The target is the FlgN protein from Salinibacter.

Target sequence: MTMSFKRLTPVTDKLVETLSEKADAFEKLESLFEQQLDALRNGETDALGPLATEAQDCTDTIDDLRQTYQRQARLLIRMLELEEDDPSLETLIEVLEQRAPSAEASTRLAEARAAVLERAESAQRTNDTLQFALEYAAGLNHELLAAVQQAAVDTDRRTYTADGTAESGGGEHSLVNTVG

Starting minibinder sequence: SEFEEFVKEIEKAFPNDEEMQKKLKDFFEEYLKYMSKEEIEKIKSILRKRSLLLSVLEEDSYFTKSLESGQKKELS

The two are predicted to dock like this:
């Protein structure tokens, strides 16, 4: 019986709630990326580890919300008797626009979808900037370590060759072992 | 002095990482007088590149232009 649009309201309300929580999680994720960029600007590298851990936890939350969304969307698909296995959220919104007695559910879902997309794109842009900065900084750290290690090796060889000892090398405490 | 110049460059490249500053300063205090000019300049160049990254991040204008290019590509 297709007379159960009032029964759809709890499901569409839960979908809106799930999408709103996902948008909030992306907003928090972007804030964590921005805090990491600020830590890099200020040379506060000790803050990067804890911030990256918080960002990972936030990413885990987003994945949990994605799984919750998928369960709720499958329920809505069944209640709407759709034959498509995995319609997009845009398709679900269009079906609700065509079939529901009011535009409230479809409008709220469309707004929640737009918020998720906007926050996800903003978080992605900030993350791209952060990844560039982190990779460049890590590359410079690697170059520094290599240059320091090579200078130590070359200096030891010059010293031992001048002193008449054959080969010598390593065994000295090195910055390389403690940087990282 | 050359060591004092290194200390300033280390502090600029790692302004809030006292552990890294100490390790680098200890290394150069021991090794600097045995290092070639080429080794010295290579390490200084790397420290200056790191200091430049920190400065570019503060100025914001470099990243603003990059974000605008990426935004146009993503929104198409």
């Amino acid at each position: 019986m297709t007379m159960s649009f009032k029964r759809l309201t709890p499901v569409t309300d839960k979908l809106v709630e799930t999408l709103s929580e996902k948008a909030d999680a992306f907003e928090k994720l972007e804030s964590l990326f921005e805090q990491q960029l600020d830590a890099l600007r200020n040379g506060e590298t000790d803050a990067l580890g804890p911030l990256a851990t918080e960002a990972q936890d936030c990413t885990d939350t987003i994945d949990d919300l994605r799984q919750t969304y998928q369960r709720q969307a499958r329920l809505l698909i069944r209640m709407l008797e759709l034959e498509e296995d995995d319609p997009s959220l845009e398709t679900l919104i269009e079906v609700l626009e065509q079939r529901a007695p009011s535009a409230e559910a479809s409008t709220r879902l469309a707004e929640a979808r737009a918020a998720v997309l906007e926050r996800a794109e903003s978080a992605q842009r900030t993350n791209d900037t952060l990844q560039f900065a982190l990779e460049y900084a890590a590359g410079l750290n690697h170059e520094l370590l290599a240059a320091v290690q090579q200078a130590a090796v070359d200096t030891d060889r010059r010293t031992y060759t001048a002193d008449g000892t054959a080969e010598s090398g390593g065994g000295e405490h090195s910055l390389v072992n403690t940087v990282g | 002095s050359e060591f004092e110049e290194f200390v300033k460059e280390i502090e600029k490249a790692f302004p809030n990482d006292e552990e890294m500053q100490k390790k680098l300063k200890d290394f150069f205090e021991e090794y600097l007088k045995y290092m070639s000019k080429e080794e010295i300049e290579k390490i200084k160049s790397i420290l200056r590149k790191r200091s430049l990254l920190l400065s570019v991040l503060e100025e914001d204008s470099y990243f603003t232009k990059s974000l605008e290019s990426g935004q146009k590509k993503e929104l198409s």

All structures and binding effects described here are computed predictions, and none is an experimental finding.

The first variant carries R50N, in the binder's third helix. The starting design cannot be placed reliably on the target, so R50 has no assignable partners. The swap is predicted to be deleterious and is dropped. Placement remains uncertain with asparagine, leaving no contacts to explain the loss.

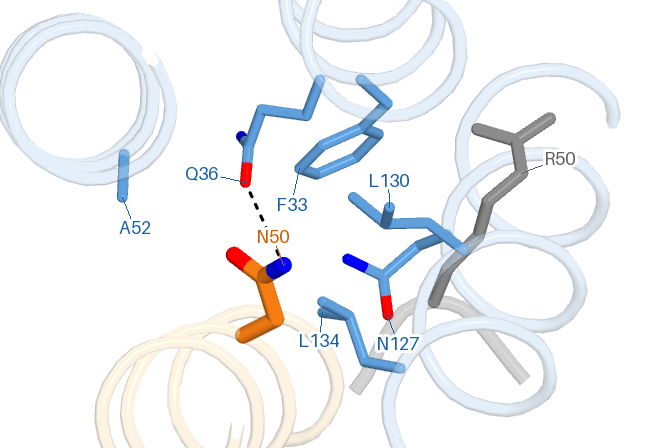
R50N is shown near target F33, Q36, A52, N127, L130 and L134 in superposed designs, with the old side chain gray, the new one orange and target residues blue. In every panel, a dashed line is a polar contact in that particular model; the discussion ignores those that don't recur across predictions.

E58F exchanges an acidic residue on the same helix, also without defined partners, for an aromatic one. Predicted binding is unchanged, and the starting design is retained. The added hydrophobic surface is not enough to settle the binder on the target.

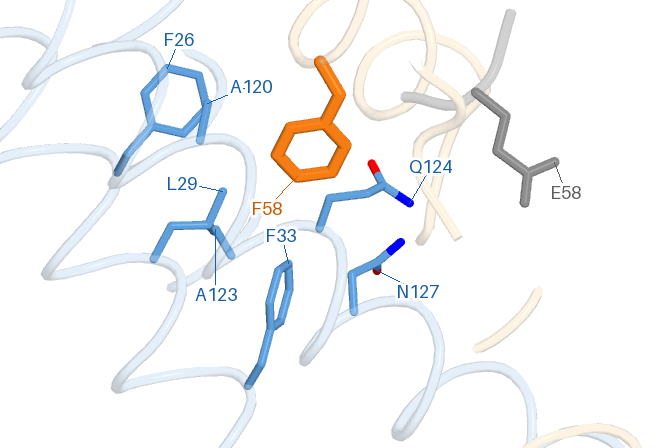
E58F is shown in superposed designs near target F26, L29, F33, Q124 and N127.

R50Q replaces the same unplaced arginine with glutamine. It is predicted to be deleterious and is set aside, again without a reliable binding mode. Since both neutral amides fare worse, the charge or reach of arginine may matter here.

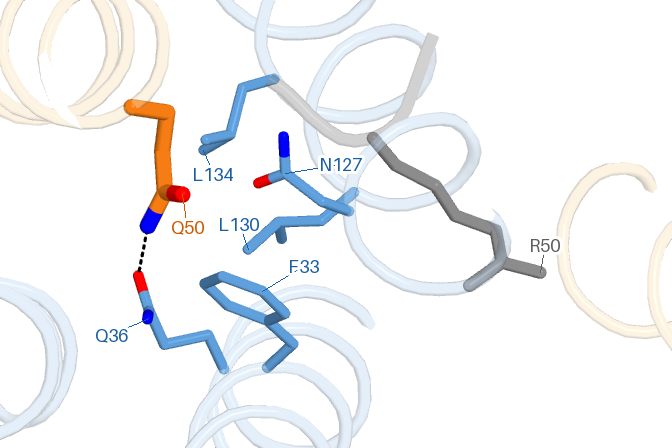
R50Q is shown in superposed designs near target F33, Q36, N127, L130 and L134.

D60Q turns a third-helix aspartate, whose contacts are likewise undefined, into a longer, neutral amide. Predicted binding is improved, and this variant becomes the best design so far. The binder now adopts a defined position, with its Q60 lying against target F33 and L130 and hydrogen bonding to target N127. Glutamine probably suits this partly hydrophobic site because it can form a hydrogen bond without burying a charge.

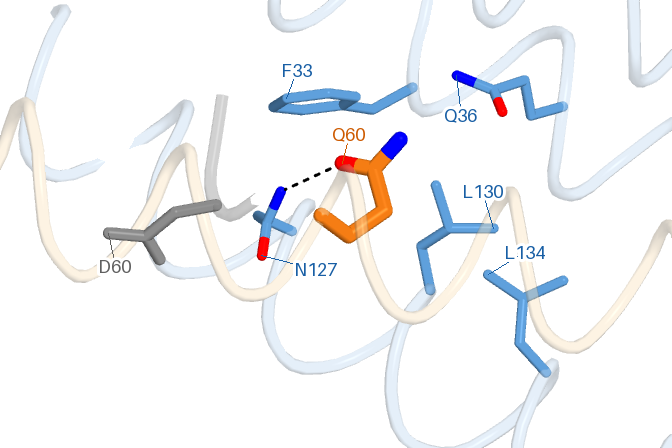
D60Q is shown in superposed designs near target F33, Q36, N127, L130 and L134.

On this background, L47E places an acid where a third-helix leucine rests against target L144. Predicted binding is greatly reduced, so leucine stays. The variant no longer docks in a dependable way, plausibly because a carboxylate is costly to strip of water beside a hydrophobic side chain.

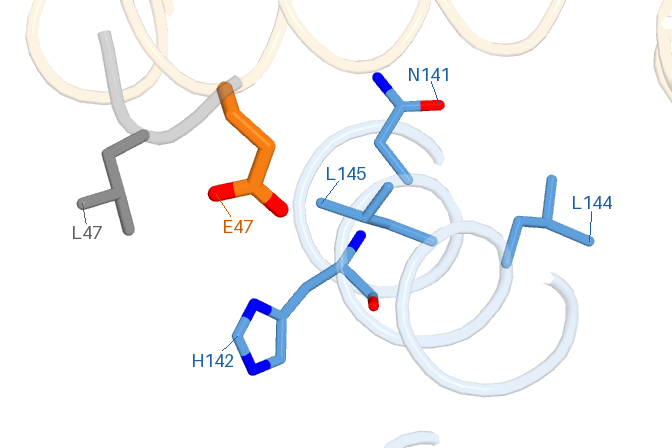
L47E is shown with target N141, H142, L144 and L145.

V56L/L67H alters two hydrophobic residues of the third helix: V56 touches target A52 and L134, and L67 touches target F26. The pair is predicted to be deleterious and is discarded. The binding mode again becomes uncertain. Either the altered branching at position 56 or the polar histidine beside target F26 could be responsible.

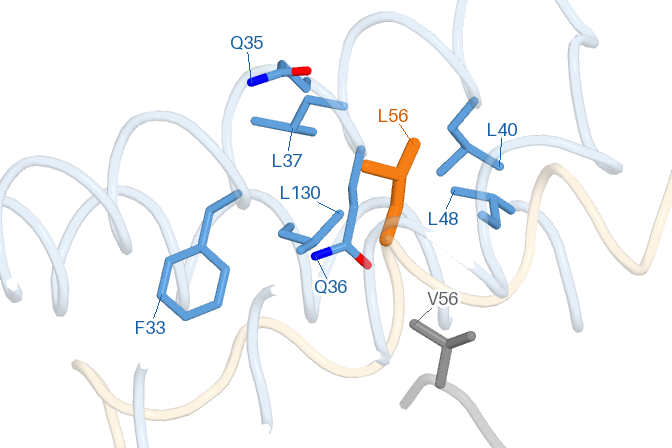
V56L is shown in superposed designs near target F33, Q36, L37, L40, L48 and L130.

In E39W/L57T, both swaps again fall on the third helix. Binder E39 contacts target A151 and forms a salt bridge with R158, though it lies near the like-charged D154, while binder L57 sits against target Q131, L134 and E135. Predicted binding is sharply reduced, and neither swap is kept. No trustworthy arrangement of the complex emerges. The lost salt bridge, the bulk of tryptophan and the smaller hydrophobic surface of threonine are all possible causes.

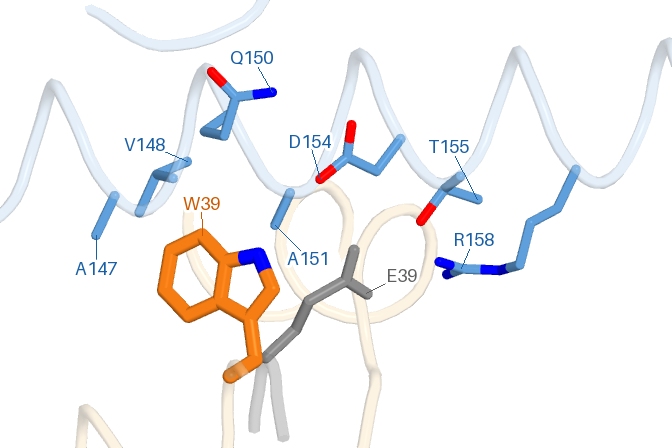
E39W is shown in superposed designs near target A151, D154, T155 and R158.

L52M lengthens a third-helix residue that only grazes target T45 and G49. The swap is predicted to be neutral and is not adopted. Methionine meets both residues more fully, binder V56 gains contact with target L48, and binder Y62 engages target Q56 and D60. These additions bring no net gain, suggesting that the site simply tolerates either hydrophobic side chain.

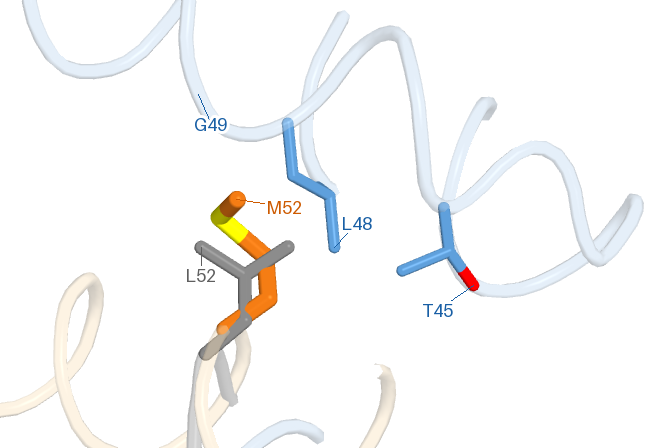
L52M is shown with target T45, L48 and G49.

I46L/V56I makes two conservative changes in the third helix, where I46 lies against target E143 and L144, and V56 against target A52 and L134. The pair is predicted to be beneficial and joins D60Q in the best design so far. Binder L46 now meets target L145 and makes a backbone hydrogen bond to N141, while binder I56 keeps the valine's partners and adds target L48. Elsewhere, binder F14 moves from target L144 to H142 and L145, and binder M20 reaches target H142. The gain may reflect this repacking or the extra carbon on a still β-branched residue 56, but neither swap can be credited alone.

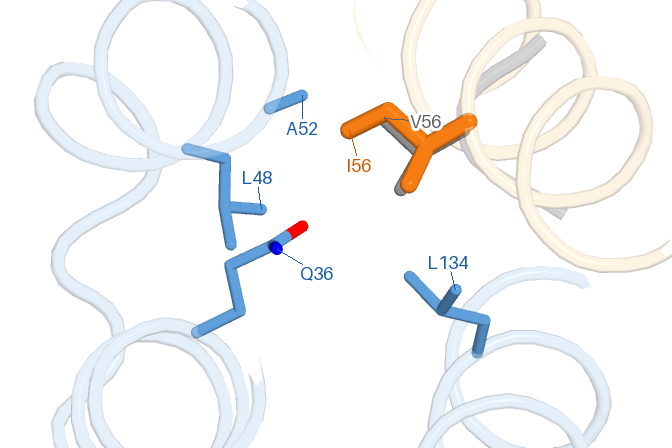
V56I is shown with target Q36, L48, A52 and L134.

F14W enlarges the binder loop residue that now rests on target H142 and L145. Predicted binding is reduced, and phenylalanine is retained. Tryptophan contacts target L144 instead, binder M20 loses target H142 and A146, and binder L46 loses target L145. The larger ring appears to disturb its neighbors, at a cost that new contacts around target T155 do not repay.

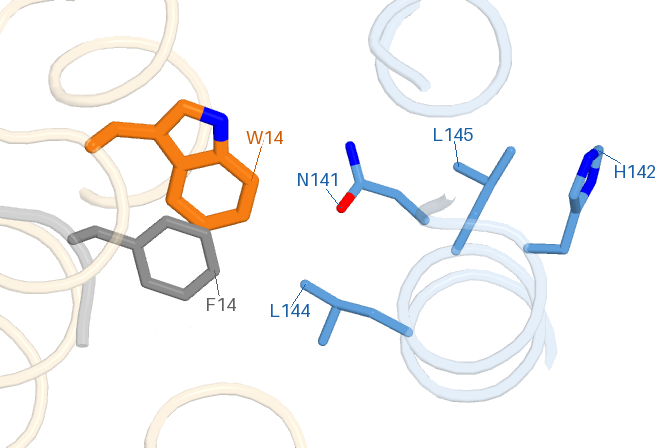
F14W is shown with target N141, H142, L144 and L145.

Q71D, toward the end of the third helix, replaces a glutamine that hydrogen bonds to target K22 and leans on F26 and R66. The swap is predicted to be beneficial and is carried forward. Aspartate forms salt bridges with both target K22 and R66 while staying against F26, and binder L52, Y62 and L75 gain contacts with target G49, T59 and Y69, respectively. Charge complementarity with the two basic side chains is the likely explanation.

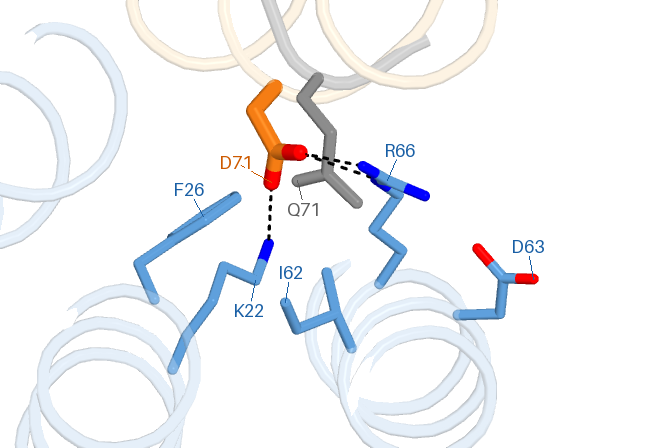
Q71D is shown with target K22, F26, I62, D63 and R66.

K72D reverses the charge of the adjacent binder residue, which forms a salt bridge with target E121. This is predicted to be strongly deleterious, and lysine stays. The new aspartate pairs with target K22 and R66, while binder D71 loses its bridge to target K22 and binder Y62 loses its contact with target T59 and hydrogen bond to D63. The second acid seems to compete for the same basic patch, pulling this end of the helix out of position.

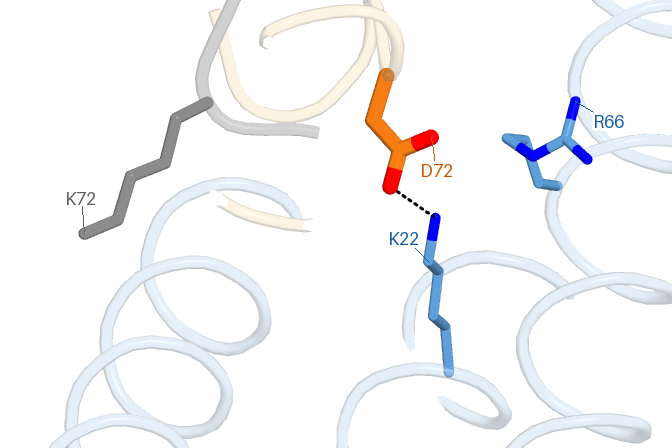
K72D is shown in superposed designs near target K22 and R66.

E59L/T64Q changes two polar residues of the third helix. Binder E59 only brushes target A52 and Q56, whereas T64 hydrogen bonds to target Q124 and N127. Predicted binding is reduced, and the pair is dropped. Leucine settles against target A55, Q56 and T59, but binder Q64 touches target Q124 without either hydrogen bond, and binder Q60 loses its own bond to target N127. Disruption of this polar network probably outweighs the added packing, although the swaps are not tested separately.

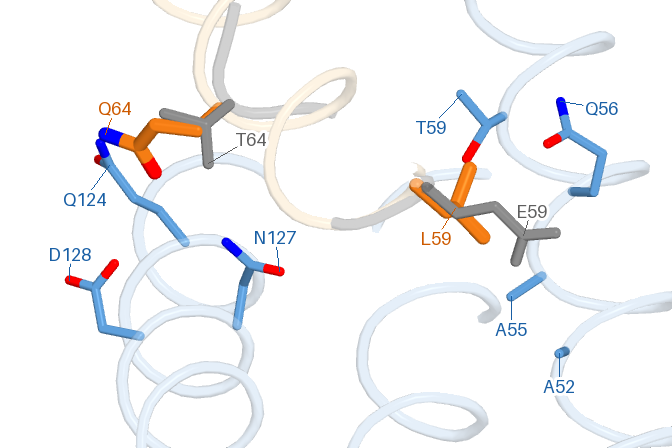
E59L/T64Q is shown with target A52, A55, Q56, T59, Q124 and N127.

F28I/L47M combines a swap in the second helix, where F28 touches target V148, with one in the third, where L47 touches target L144. Predicted binding is essentially unchanged, and the best design so far stands. Isoleucine makes no persistent target contact, methionine keeps target L144, and binder L67 gains target A120. Unless the effects cancel, the ring at position 28 is dispensable, and position 47 accepts another hydrophobic residue far more readily than glutamate.

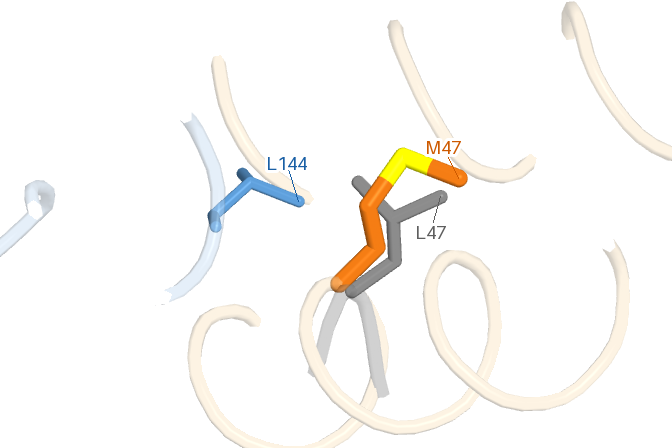
L47M is shown with target L144.

G70Y/K72P flanks binder D71, replacing a glycine in marginal contact with target R66 and the lysine paired with target E121. The combination is predicted to be highly deleterious and is not kept. Tyrosine lies against target K22, F26, I62 and R66 and hydrogen bonds to the backbone of I62, while proline touches target L117. Proline removes the salt bridge and tends to distort helices, which may account for the loss, but crowding by tyrosine cannot be excluded.

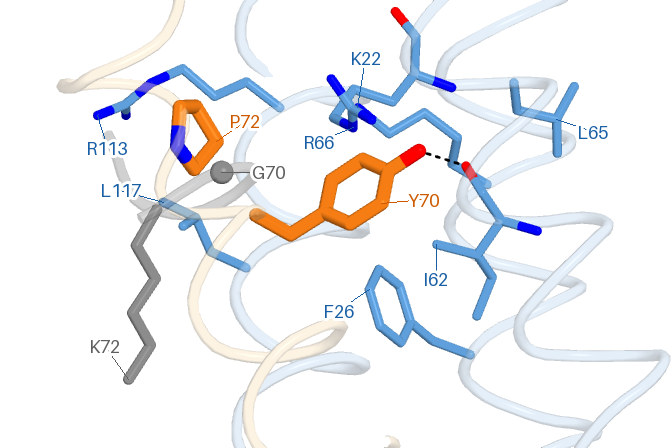
G70Y/K72P is shown with target K22, F26, I62, R66 and L117.

Y31H shortens a second-helix residue that contacts target A152, T155 and D156 and hydrogen bonds to D156. Predicted binding is improved, and the swap enters the best design so far. Histidine keeps the hydrogen bond but gives up the packing, while binder L24 gains target Q149 and binder F27 loses target V148. A compact polar ring may sit more comfortably beside the aspartate, though the contacts alone do not explain the gain.

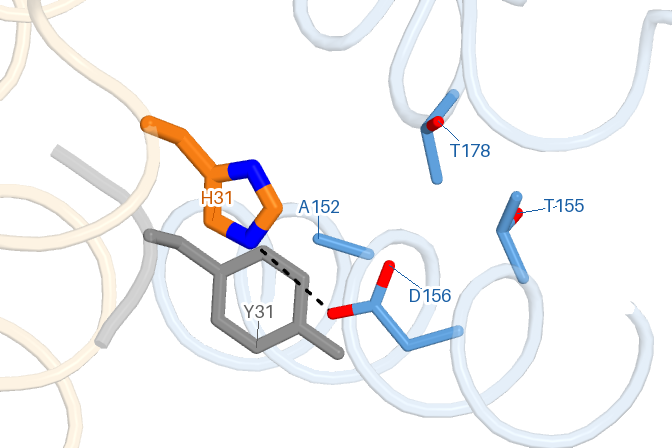
Y31H is shown with target A152, T155, D156 and T178.

L52S puts a small polar residue in place of the third-helix leucine that now lies against target L48 and G49. Predicted binding is greatly reduced, and leucine is retained. Serine finds no lasting partner, binder F14 shifts from target H142 and L145 to L144, and binder M20 loses target A146. Given that methionine is tolerated, position 52 probably needs hydrophobic bulk to keep the binder seated.

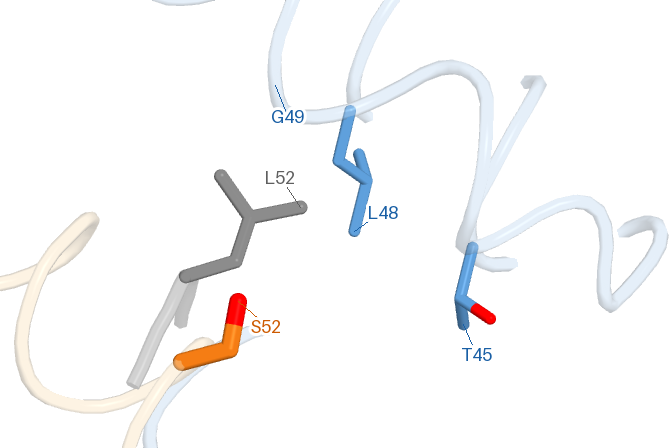
L52S is shown with target T45, L48 and G49.

The best design overall is Y31H/I46L/V56I/D60Q/Q71D. Its predicted binding is greatly improved over the start, and its interface is modelled with confidence.

Final sequence: SEFEEFVKEIEKAFPNDEEMQKKLKDFFEEHLKYMSKEEIEKIKSLLRKRSLLLSILEEQSYFTKSLESGDKKELS

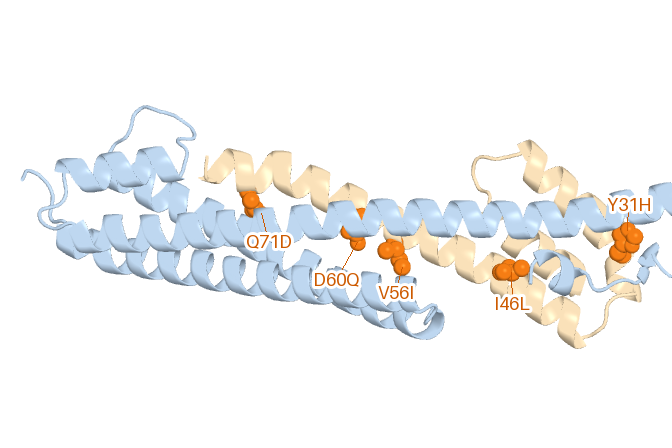
The final complex is shown with the target pale blue, the binder pale orange and the side chains that differ from the start as orange spheres.

The predictions favor a binder that lays a long helix along FlgN and matches its alternating hydrophobic and polar patches. Aliphatic residues carry much of this helix's interface: binder L46 and L47 meet target L145, L52 meets target L48 and G49, L53 meets target A137 and A138, and I56 and L57 meet target L134. Further along, binder F63 and L67 cover target F26, with F63 also reaching target L29 and F33. Away from this helix, phenylalanine is preferred to tryptophan at binder position 14, and histidine to tyrosine at position 31, opposite target D156.

Among the binder's polar positions, the predictions favor a neutral amide at 60 and, less certainly, a short hydroxyl side chain at 64, both hydrogen bonding to target N127. They also favor an acid at 71 facing target K22 and R66, a base at 72 facing target E121, and arginine over an amide at 50, beside target A138 and H142. They argue against an acid at 47, 60 or 72, a small polar residue at 52 and, probably, proline at 72. Added contacts alone are a poor guide, particularly when they come at the expense of existing hydrogen bonds and salt bridges.